Biochemist: The target is a capsular polysaccharide assembling protein containing a CapF C-terminal domain. The site combines strands, loops and short helices, and our binder is a 79-residue helical miniprotein.

Target sequence: MIQVETLELQGQDERGSNYNWDCSRKGNFILCYRKAGTTSGQHYHEGKNANKNPEIMFLLEGECWMHWSHLEQRKIESIRVKAPARIEIPSMLWHELEAISDCTFIELNSIADVREDSIRVWREDFVQGK

Starting binder: GPMSKEQFNKIKSLSDELEENGFDSEAISQLAEVVNTLSEEDYGQLKELAAELEAAETDEEKAEVLDKLLNAFYALVIV

Predicted starting complex, target first:
């Protein structure tokens, strides 16, 4: 199952707010922008790349649906995520992001990590058991 | 508009063939042909890289351009 943790507010005044996270992962990360109403993903990761076992993302701005399913069950479940949040996606879990608003997130992996460890299953094929 | 499943699968298949089996000119031409069916407005970067791949002369140049093309392509599946 996808794990979602709302980041804890560390401080606030008339200028804005600060949040904090604790993560030891290093590397080239991906900053992503998504327009409201779009979808991304429709894939899973086998976990052979350490940065995809689990996948870690931070939703920095906006609101989205995370759609997910165990590969064997083919029953899509959804969780609503509002920034600021940490999202963890275990290996062998089909997932899709649907932007409710314009979204900004950071994915704690590189594009090379995606190329190495990403298996696409289109939503229509997934729900049909293909 | 968005890339169709057929377009996506063809681009991926041809790119995998080029990475595994070398820079066959027919495969490069087929990859560029599929990419050229995509809209300029949404996929201009990918179209530019496909044209660069066709124009590349050495295997080293082709490898560099294919790497950039694959990065642009896999950015479409980020999440």
């Amino acid at each position: 199952m996808i794990q979602v943790e709302t980041l804890e507010l560390q401080g606030q005044d008339e200028r804005g707010s600060n949040y904090n996270w604790d993560c030891s992962r290093k590397g080239n990360f991906i900053l992503c922008y998504r327009k409201a109403g779009t979808t991304s993903g429709q894939h899973y990761h086998e976990g052979k790349n350490a940065n995809k076992n689990p996948e870690i993302m931070f939703l920095l701005e906006g609101e989205c649906w995370m759609h997910w399913s165990h590969l064997e069950q083919r029953k899509i479940e959804s969780i609503r995520v509002k920034a600021p949040a940490r999202i963890e996606i275990p290996s062998m879990l089909w997932h899709e992001l649907e932007a409710i608003s314009d979204c900004t997130f950071i994915e704690l992996n590189s594009i090379a990590d995606v190329r190495e460890d990403s298996i696409r299953v289109w939503r229509e094929d997934f729900v049909q058991g293909k | 508009g968005p890339m169709s499943k057929e377009q996506f699968n063809k681009i991926k298949s041809l790119s995998d063939e080029l990475e595994e089996n070398g820079f066959d000119s027919e495969a490069i031409s087929q990859l560029a042909e599929v990419v050229n069916t995509l809209s300029e407005e949404d996929y201009g970067q990918l179209k530019e890289l496909a044209a660069e791949l066709e124009a590349a002369e050495t295997d080293e140049e082709k490898a560099e351009v294919l790497d950039k093309l694959l990065n642009a392509f896999y950015a479409l599946v980020i999440v």

How do they meet?

Structural biologist: The binder's tail, I78 and V79, lies against the target's strands. Binder helix 4 runs past the target's R115, while helix 1 reaches its W122 and E124. All structures and binding effects here are model predictions, not experimental findings.

Biochemist: Mutations are always in the binder, and their contact partners in the target. In helix 4, L70 packs against R115, while N71 hydrogen-bonds to it and touches I111. What impact do L70I and N71D have?

Structural biologist: Negligible, most likely. I70 keeps the packing and D71 forms a salt bridge, which may simply replace an adequate hydrogen bond. The start remains our working design.

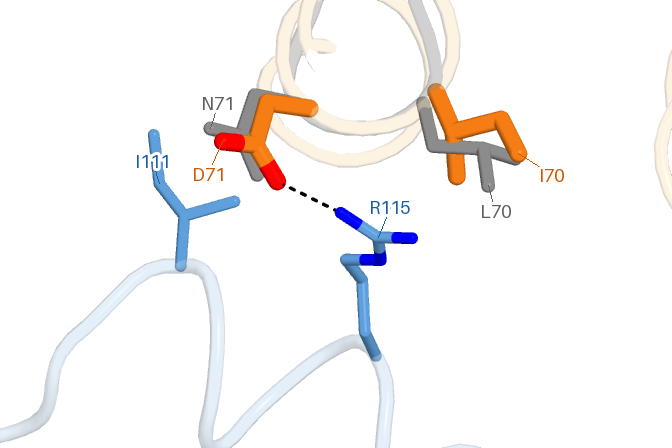
L70I and N71D near target I111 and R115, with old side chains gray, new ones orange and target residues blue. Here and below, any dashes link polar atoms that lie close in one sampled model; the text counts only contacts that most of the models share.

Biochemist: K5, in helix 1, touches W122 and pairs with E124 and D125. I78 nestles against I30, C32 and V114. Is binding preserved with K5L, N71D and I78K?

Structural biologist: No, it's predicted to fall sharply, with no reliable placement of the binder. N71D was tolerated before, so suspicion falls on losing K5's salt bridges or putting lysine among hydrophobic residues.

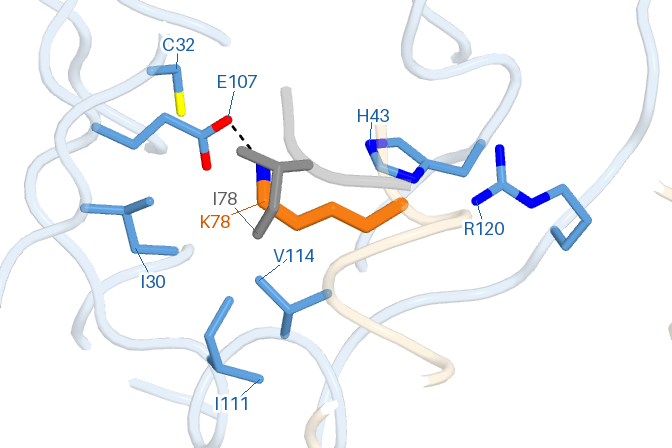
I78K with target I30, C32 and V114.

Biochemist: D67, in helix 4, forms a salt bridge with R115. Predict the outcome of D67E with K5Y and I78W.

Structural biologist: Complex formation is predicted to be strongly disfavoured, and the binding geometry is uncertain. Tryptophan may be too bulky for that spot, though any of the mutations could contribute.

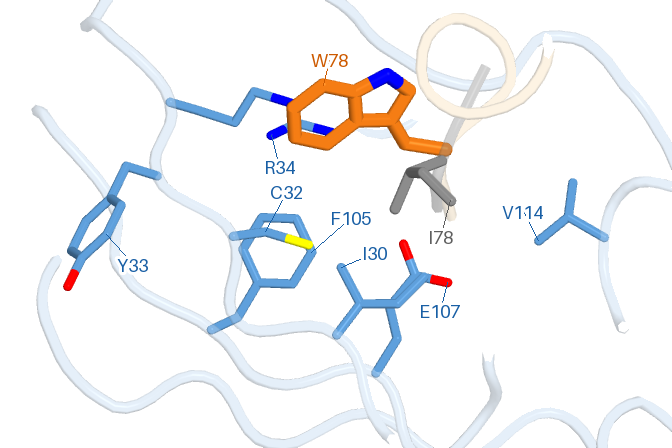
I78W with target I30, C32, R34 and V114.

Biochemist: L76, late in helix 4, has no consistent partner. What's the outcome of L76G with N71D, beside R115?

Structural biologist: No meaningful shift is predicted. D71 again pairs with R115, G76 grazes S40 and G41, and I78 loses C32. The leucine side chain seems dispensable here.

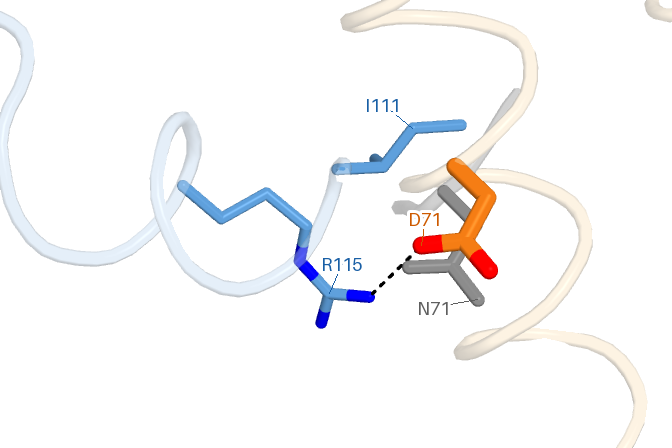
N71D with target I111 and R115.

Biochemist: F8, in helix 1, rests on R120 and W122, and V79 on S40, G41, M57 and L97. What do you expect from F8L, V79I and I78R, in that hydrophobic patch?

Structural biologist: Probably much diminished binding, and no dependable pose emerges. Arginine near the target's R34 is a plausible culprit, but the effects can't be separated.

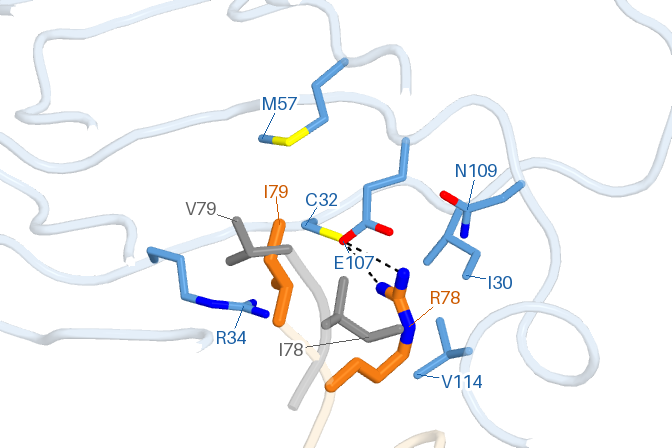
V79I and I78R with target I30, R34 and M57.

Biochemist: At the end of helix 4, A75 grazes R34, while V77 touches R120 and makes a backbone hydrogen bond with H43. How do A75N and V77M affect binding?

Structural biologist: Positively, most likely. M77 lies against H43, S118 and R120, whereas N75 only brushes I111. L76 gains a backbone hydrogen bond with R120, and I78 trades C32 and V114 for I111. Methionine's flexible reach may fill the space better, though neither mutation is tested alone. This becomes the working design.

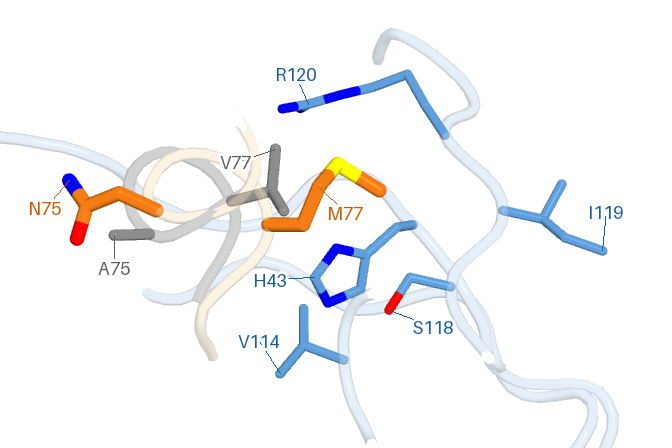
V77M and A75N with target H43, S118 and R120.

Biochemist: Is binding preserved with F8Y, M77I and I78R? F8 sits on R120 and W122, M77 on H43, S118 and R120, and I78 on I30 and I111.

Structural biologist: No, the prediction is far weaker. Y8 keeps its partners, but I77 loses S118, and R78 approaches the similarly charged R34. Repulsion and a poorer fit could both matter.

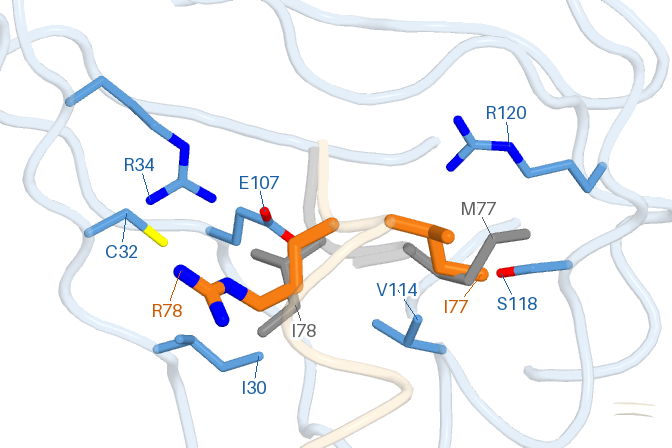
I78R and M77I with target I30, R34 and R120.

Biochemist: E19, in helix 1, pairs with R115, which L70 also touches. Predict the outcome of E19Y and L70D, with M77S beside H43.

Structural biologist: Complex formation should be heavily disfavoured. D70 gains a salt bridge to R115, but those from positions 19 and 67 disappear. S77 hydrogen-bonds to R120, yet probably can't replace methionine's packing.

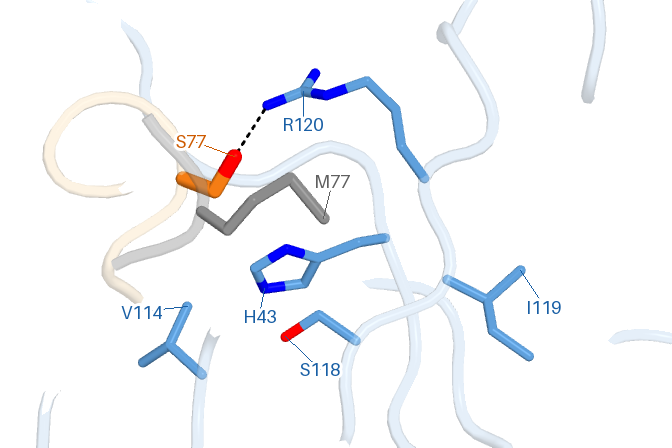
M77S with target H43, S118 and R120.

Biochemist: L76 and M77 both contact R120, and I78 touches I30 and I111. What comes of L76G, M77V and I78P?

Structural biologist: A large predicted reduction. Positions 76 and 77 both lose R120, and P78 touches V114 instead of I111. Glycine beside proline may also unsettle the tail's backbone.

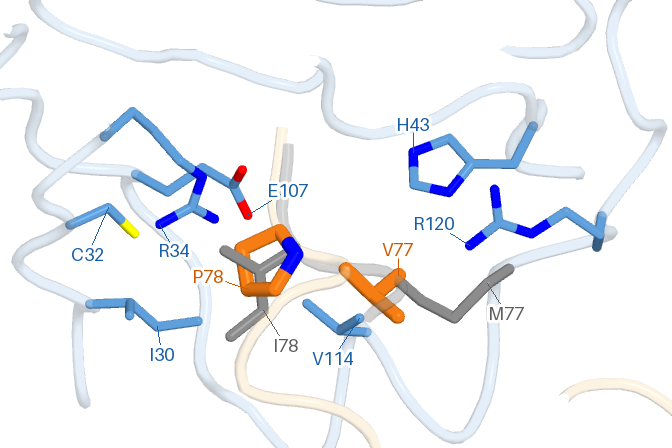
I78P and M77V with target I30, V114 and R120.

Biochemist: K5 pairs with E124 and D125, N9 grazes W122, and L76 bonds to R120. What is expected of K5Q, N9L and L76M?

Structural biologist: Probably far weaker binding. M76 retains R120, but Q5 keeps only W122, L9 has no lasting contact, and D67 loses its backbone bond with R115. Helix 1 may need polar links to the target.

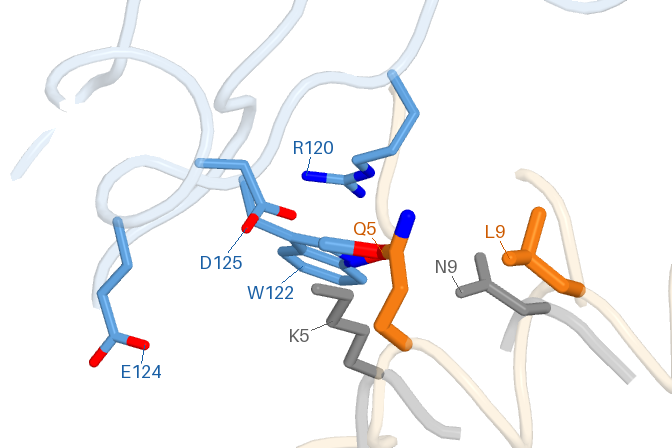
K5Q and N9L with target W122, E124 and D125.

Biochemist: N71 and Y74 both engage R115, and M77 lies by S118. How would you describe the impact of N71S, Y74N and M77I?

Structural biologist: Strongly negative, most likely. The binder finds no convincing position, so I can only infer that the shorter side chains leave helix 4 poorly supported.

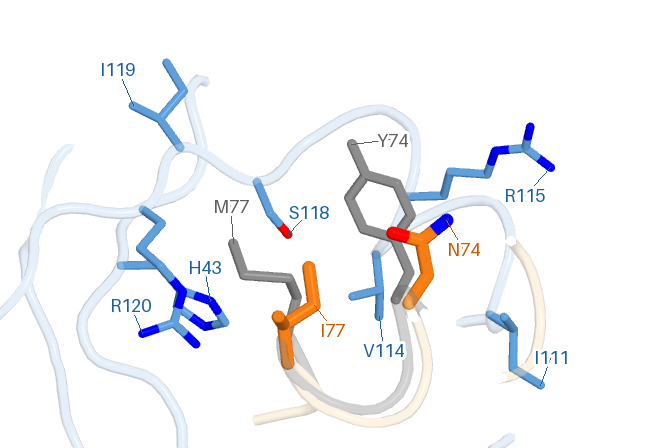
M77I and Y74N with target H43, R115 and R120.

Biochemist: Does binding survive K5V, D67E and I78L? The old residues pair with E124 and D125, pair with R115, and touch I30 and I111, respectively.

Structural biologist: It's predicted to drop steeply. L78 keeps that packing, but V5 retains only W122, and E67 disengages. Glutamate has aspartate's charge, yet its extra length may misplace it.

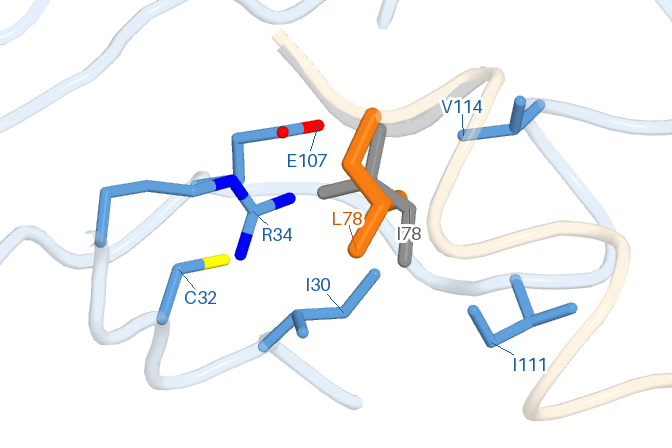
I78L with target I30, E107 and I111.

Biochemist: Predict the outcome of K5D and M77Y, replacing the lysine at E124 and D125 and the methionine at H43, S118 and R120.

Structural biologist: The complex is predicted to be much less favourable. D5 loses the salt bridges and may repel those acids. Y77 keeps R120 but no longer packs against H43 or S118, perhaps because its ring is too rigid.

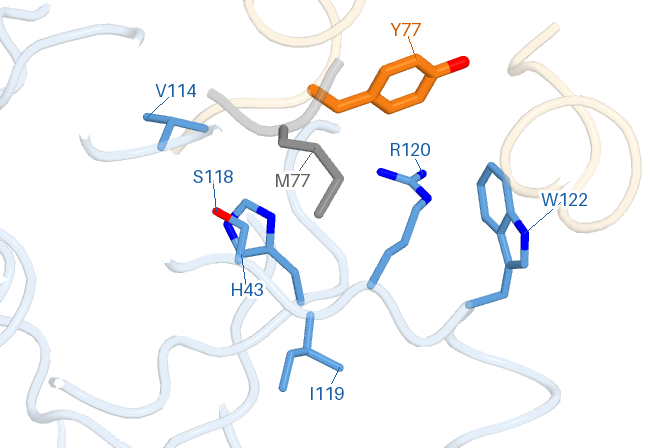
M77Y with target H43, S118 and R120.

Biochemist: F8 covers R120 and W122, L70 touches R115, and L76 bonds to R120. What's the outcome of F8L, L70R and L76H?

Structural biologist: A substantial reduction, as modelled. H76 gains G41 and W122, but L8 loses R120. R70 brings positive charge beside R115, possibly explaining why D67's backbone bond there disappears.

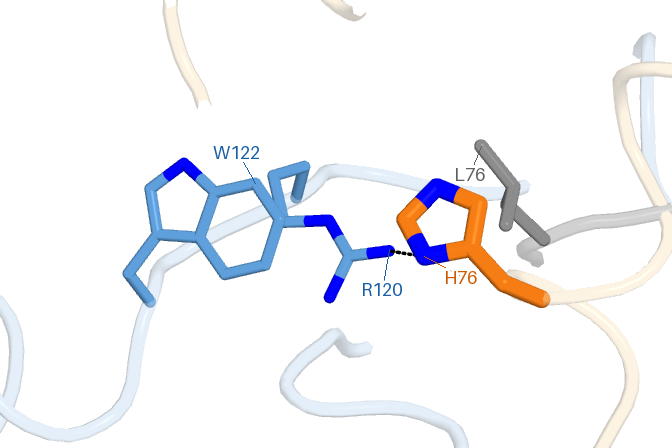
L76H with target R120 and W122.

Biochemist: K5 reaches W122, E124 and D125, while D67 and Y74 hold R115. What do you expect from K5Y, D67Y and Y74D?

Structural biologist: Probably greatly diminished binding, without a trustworthy pose. Removing salt bridges at both sites along with Y74's aromatic packing may be too much.

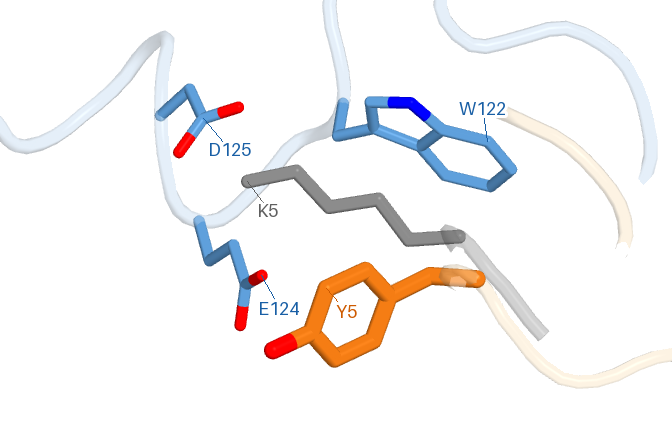
K5Y, laid onto the earlier design's pose, with target W122, E124 and D125.

Biochemist: What impact do K5H, L76E and V79I have? K5 pairs with E124 and D125, L76 bonds to R120, and V79 touches S40, M57 and L97.

Structural biologist: Positive, most likely. H5 packs against W122 and hydrogen-bonds to E124, so a salt bridge seems unnecessary there. E76 and I79 keep their predecessors' contacts. N9 now bonds to W122 and Y74 takes over I111 from N71, though I78's backbone bond with R34 goes. Isoleucine may fill its pocket better, but no single mutation can be credited. All three enter the working design.

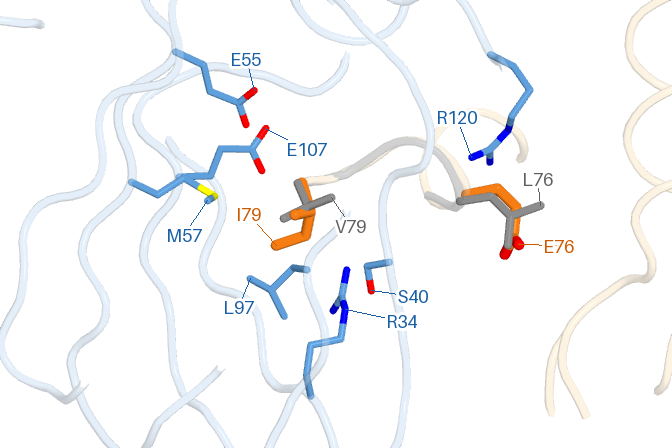
V79I and L76E with target M57, L97 and R120.

Biochemist: D67 and L70 contact R115, and M77 now spans H43, S118, I119 and R120. Is binding preserved with D67E, L70Q and M77V?

Structural biologist: No, it's predicted to be greatly reduced. E67 again disengages, Q70 only skims R115, and V77 loses I119 and R120. H5 and F8 also leave W122. New salt bridges from D16 to R115 and E76 to R120 apparently can't compensate.

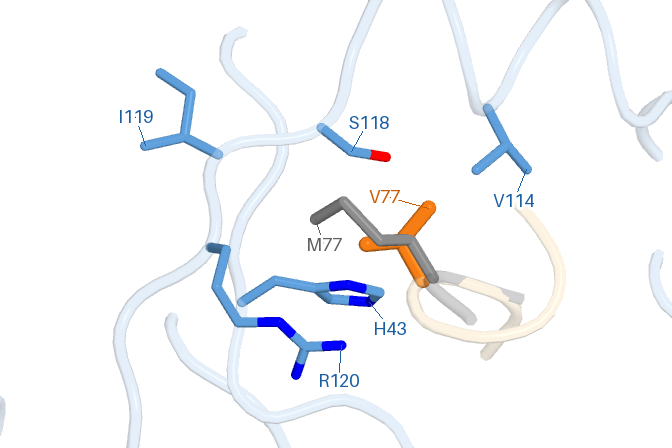
M77V with target H43, S118, I119 and R120.

Biochemist: P2, in the opening loop, and L46, in helix 3, have no regular partners, while N9 hydrogen-bonds to W122. Predict the outcome of P2R, N9D and L46M.

Structural biologist: Complex formation is predicted to be favoured. R2 hydrogen-bonds to the backbone of T39, and D9 adds packing to its bond with W122. Either could help, while contacts reveal no role for M46. All three are kept.

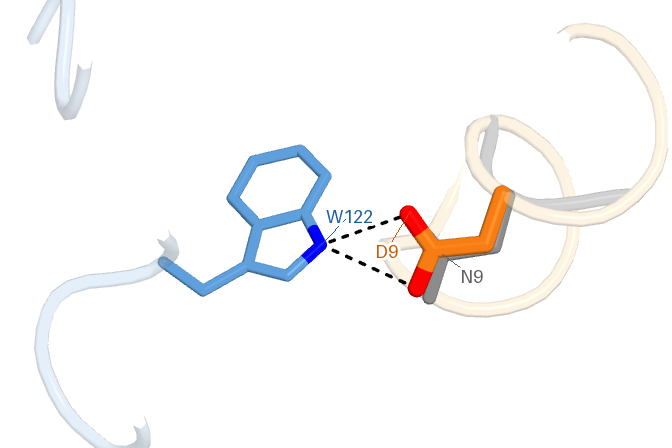
N9D with target W122.

Biochemist: Which design is best overall?

Structural biologist: That last variant, carrying P2R, K5H, N9D, L46M, A75N, L76E, V77M and V79I. It is predicted to bind far better than the start, with a confidently modelled interface.

Final binder: GRMSHEQFDKIKSLSDELEENGFDSEAISQLAEVVNTLSEEDYGQMKELAAELEAAETDEEKAEVLDKLLNAFYNEMII

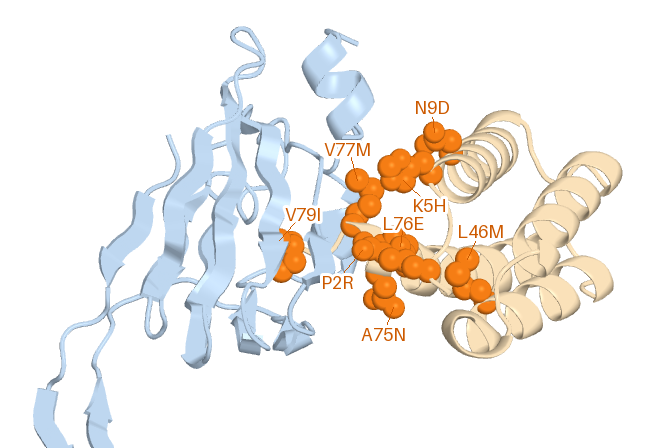
The final complex, with the target pale blue, the binder pale orange and side chains differing from the start as orange spheres.

Biochemist: So what does this target want?

Structural biologist: With the caveat that mutations always came in groups, the predictions favour a hydrophobic binder tail. That means methionine at 77 against the target's H43 and S118 to R120, isoleucine at 78 against I30 and I111, and isoleucine at 79 against M57 and L97, with backbone bonds to H43, H95 and E107.

Around the target's R115, they favour the binder's acidic E19 and D67, packing from L70 and Y74, and asparagine or aspartate at 71. Its W122 suits the binder's F8 ring and polar D9, with H5 also bonding to E124. The binder's R2 adds a link to the target's T39.

The predictions argue against positive charge at binder positions 70 and 78, lengthening D67, replacing M77, and leaving position 5 without a polar link to the target's E124.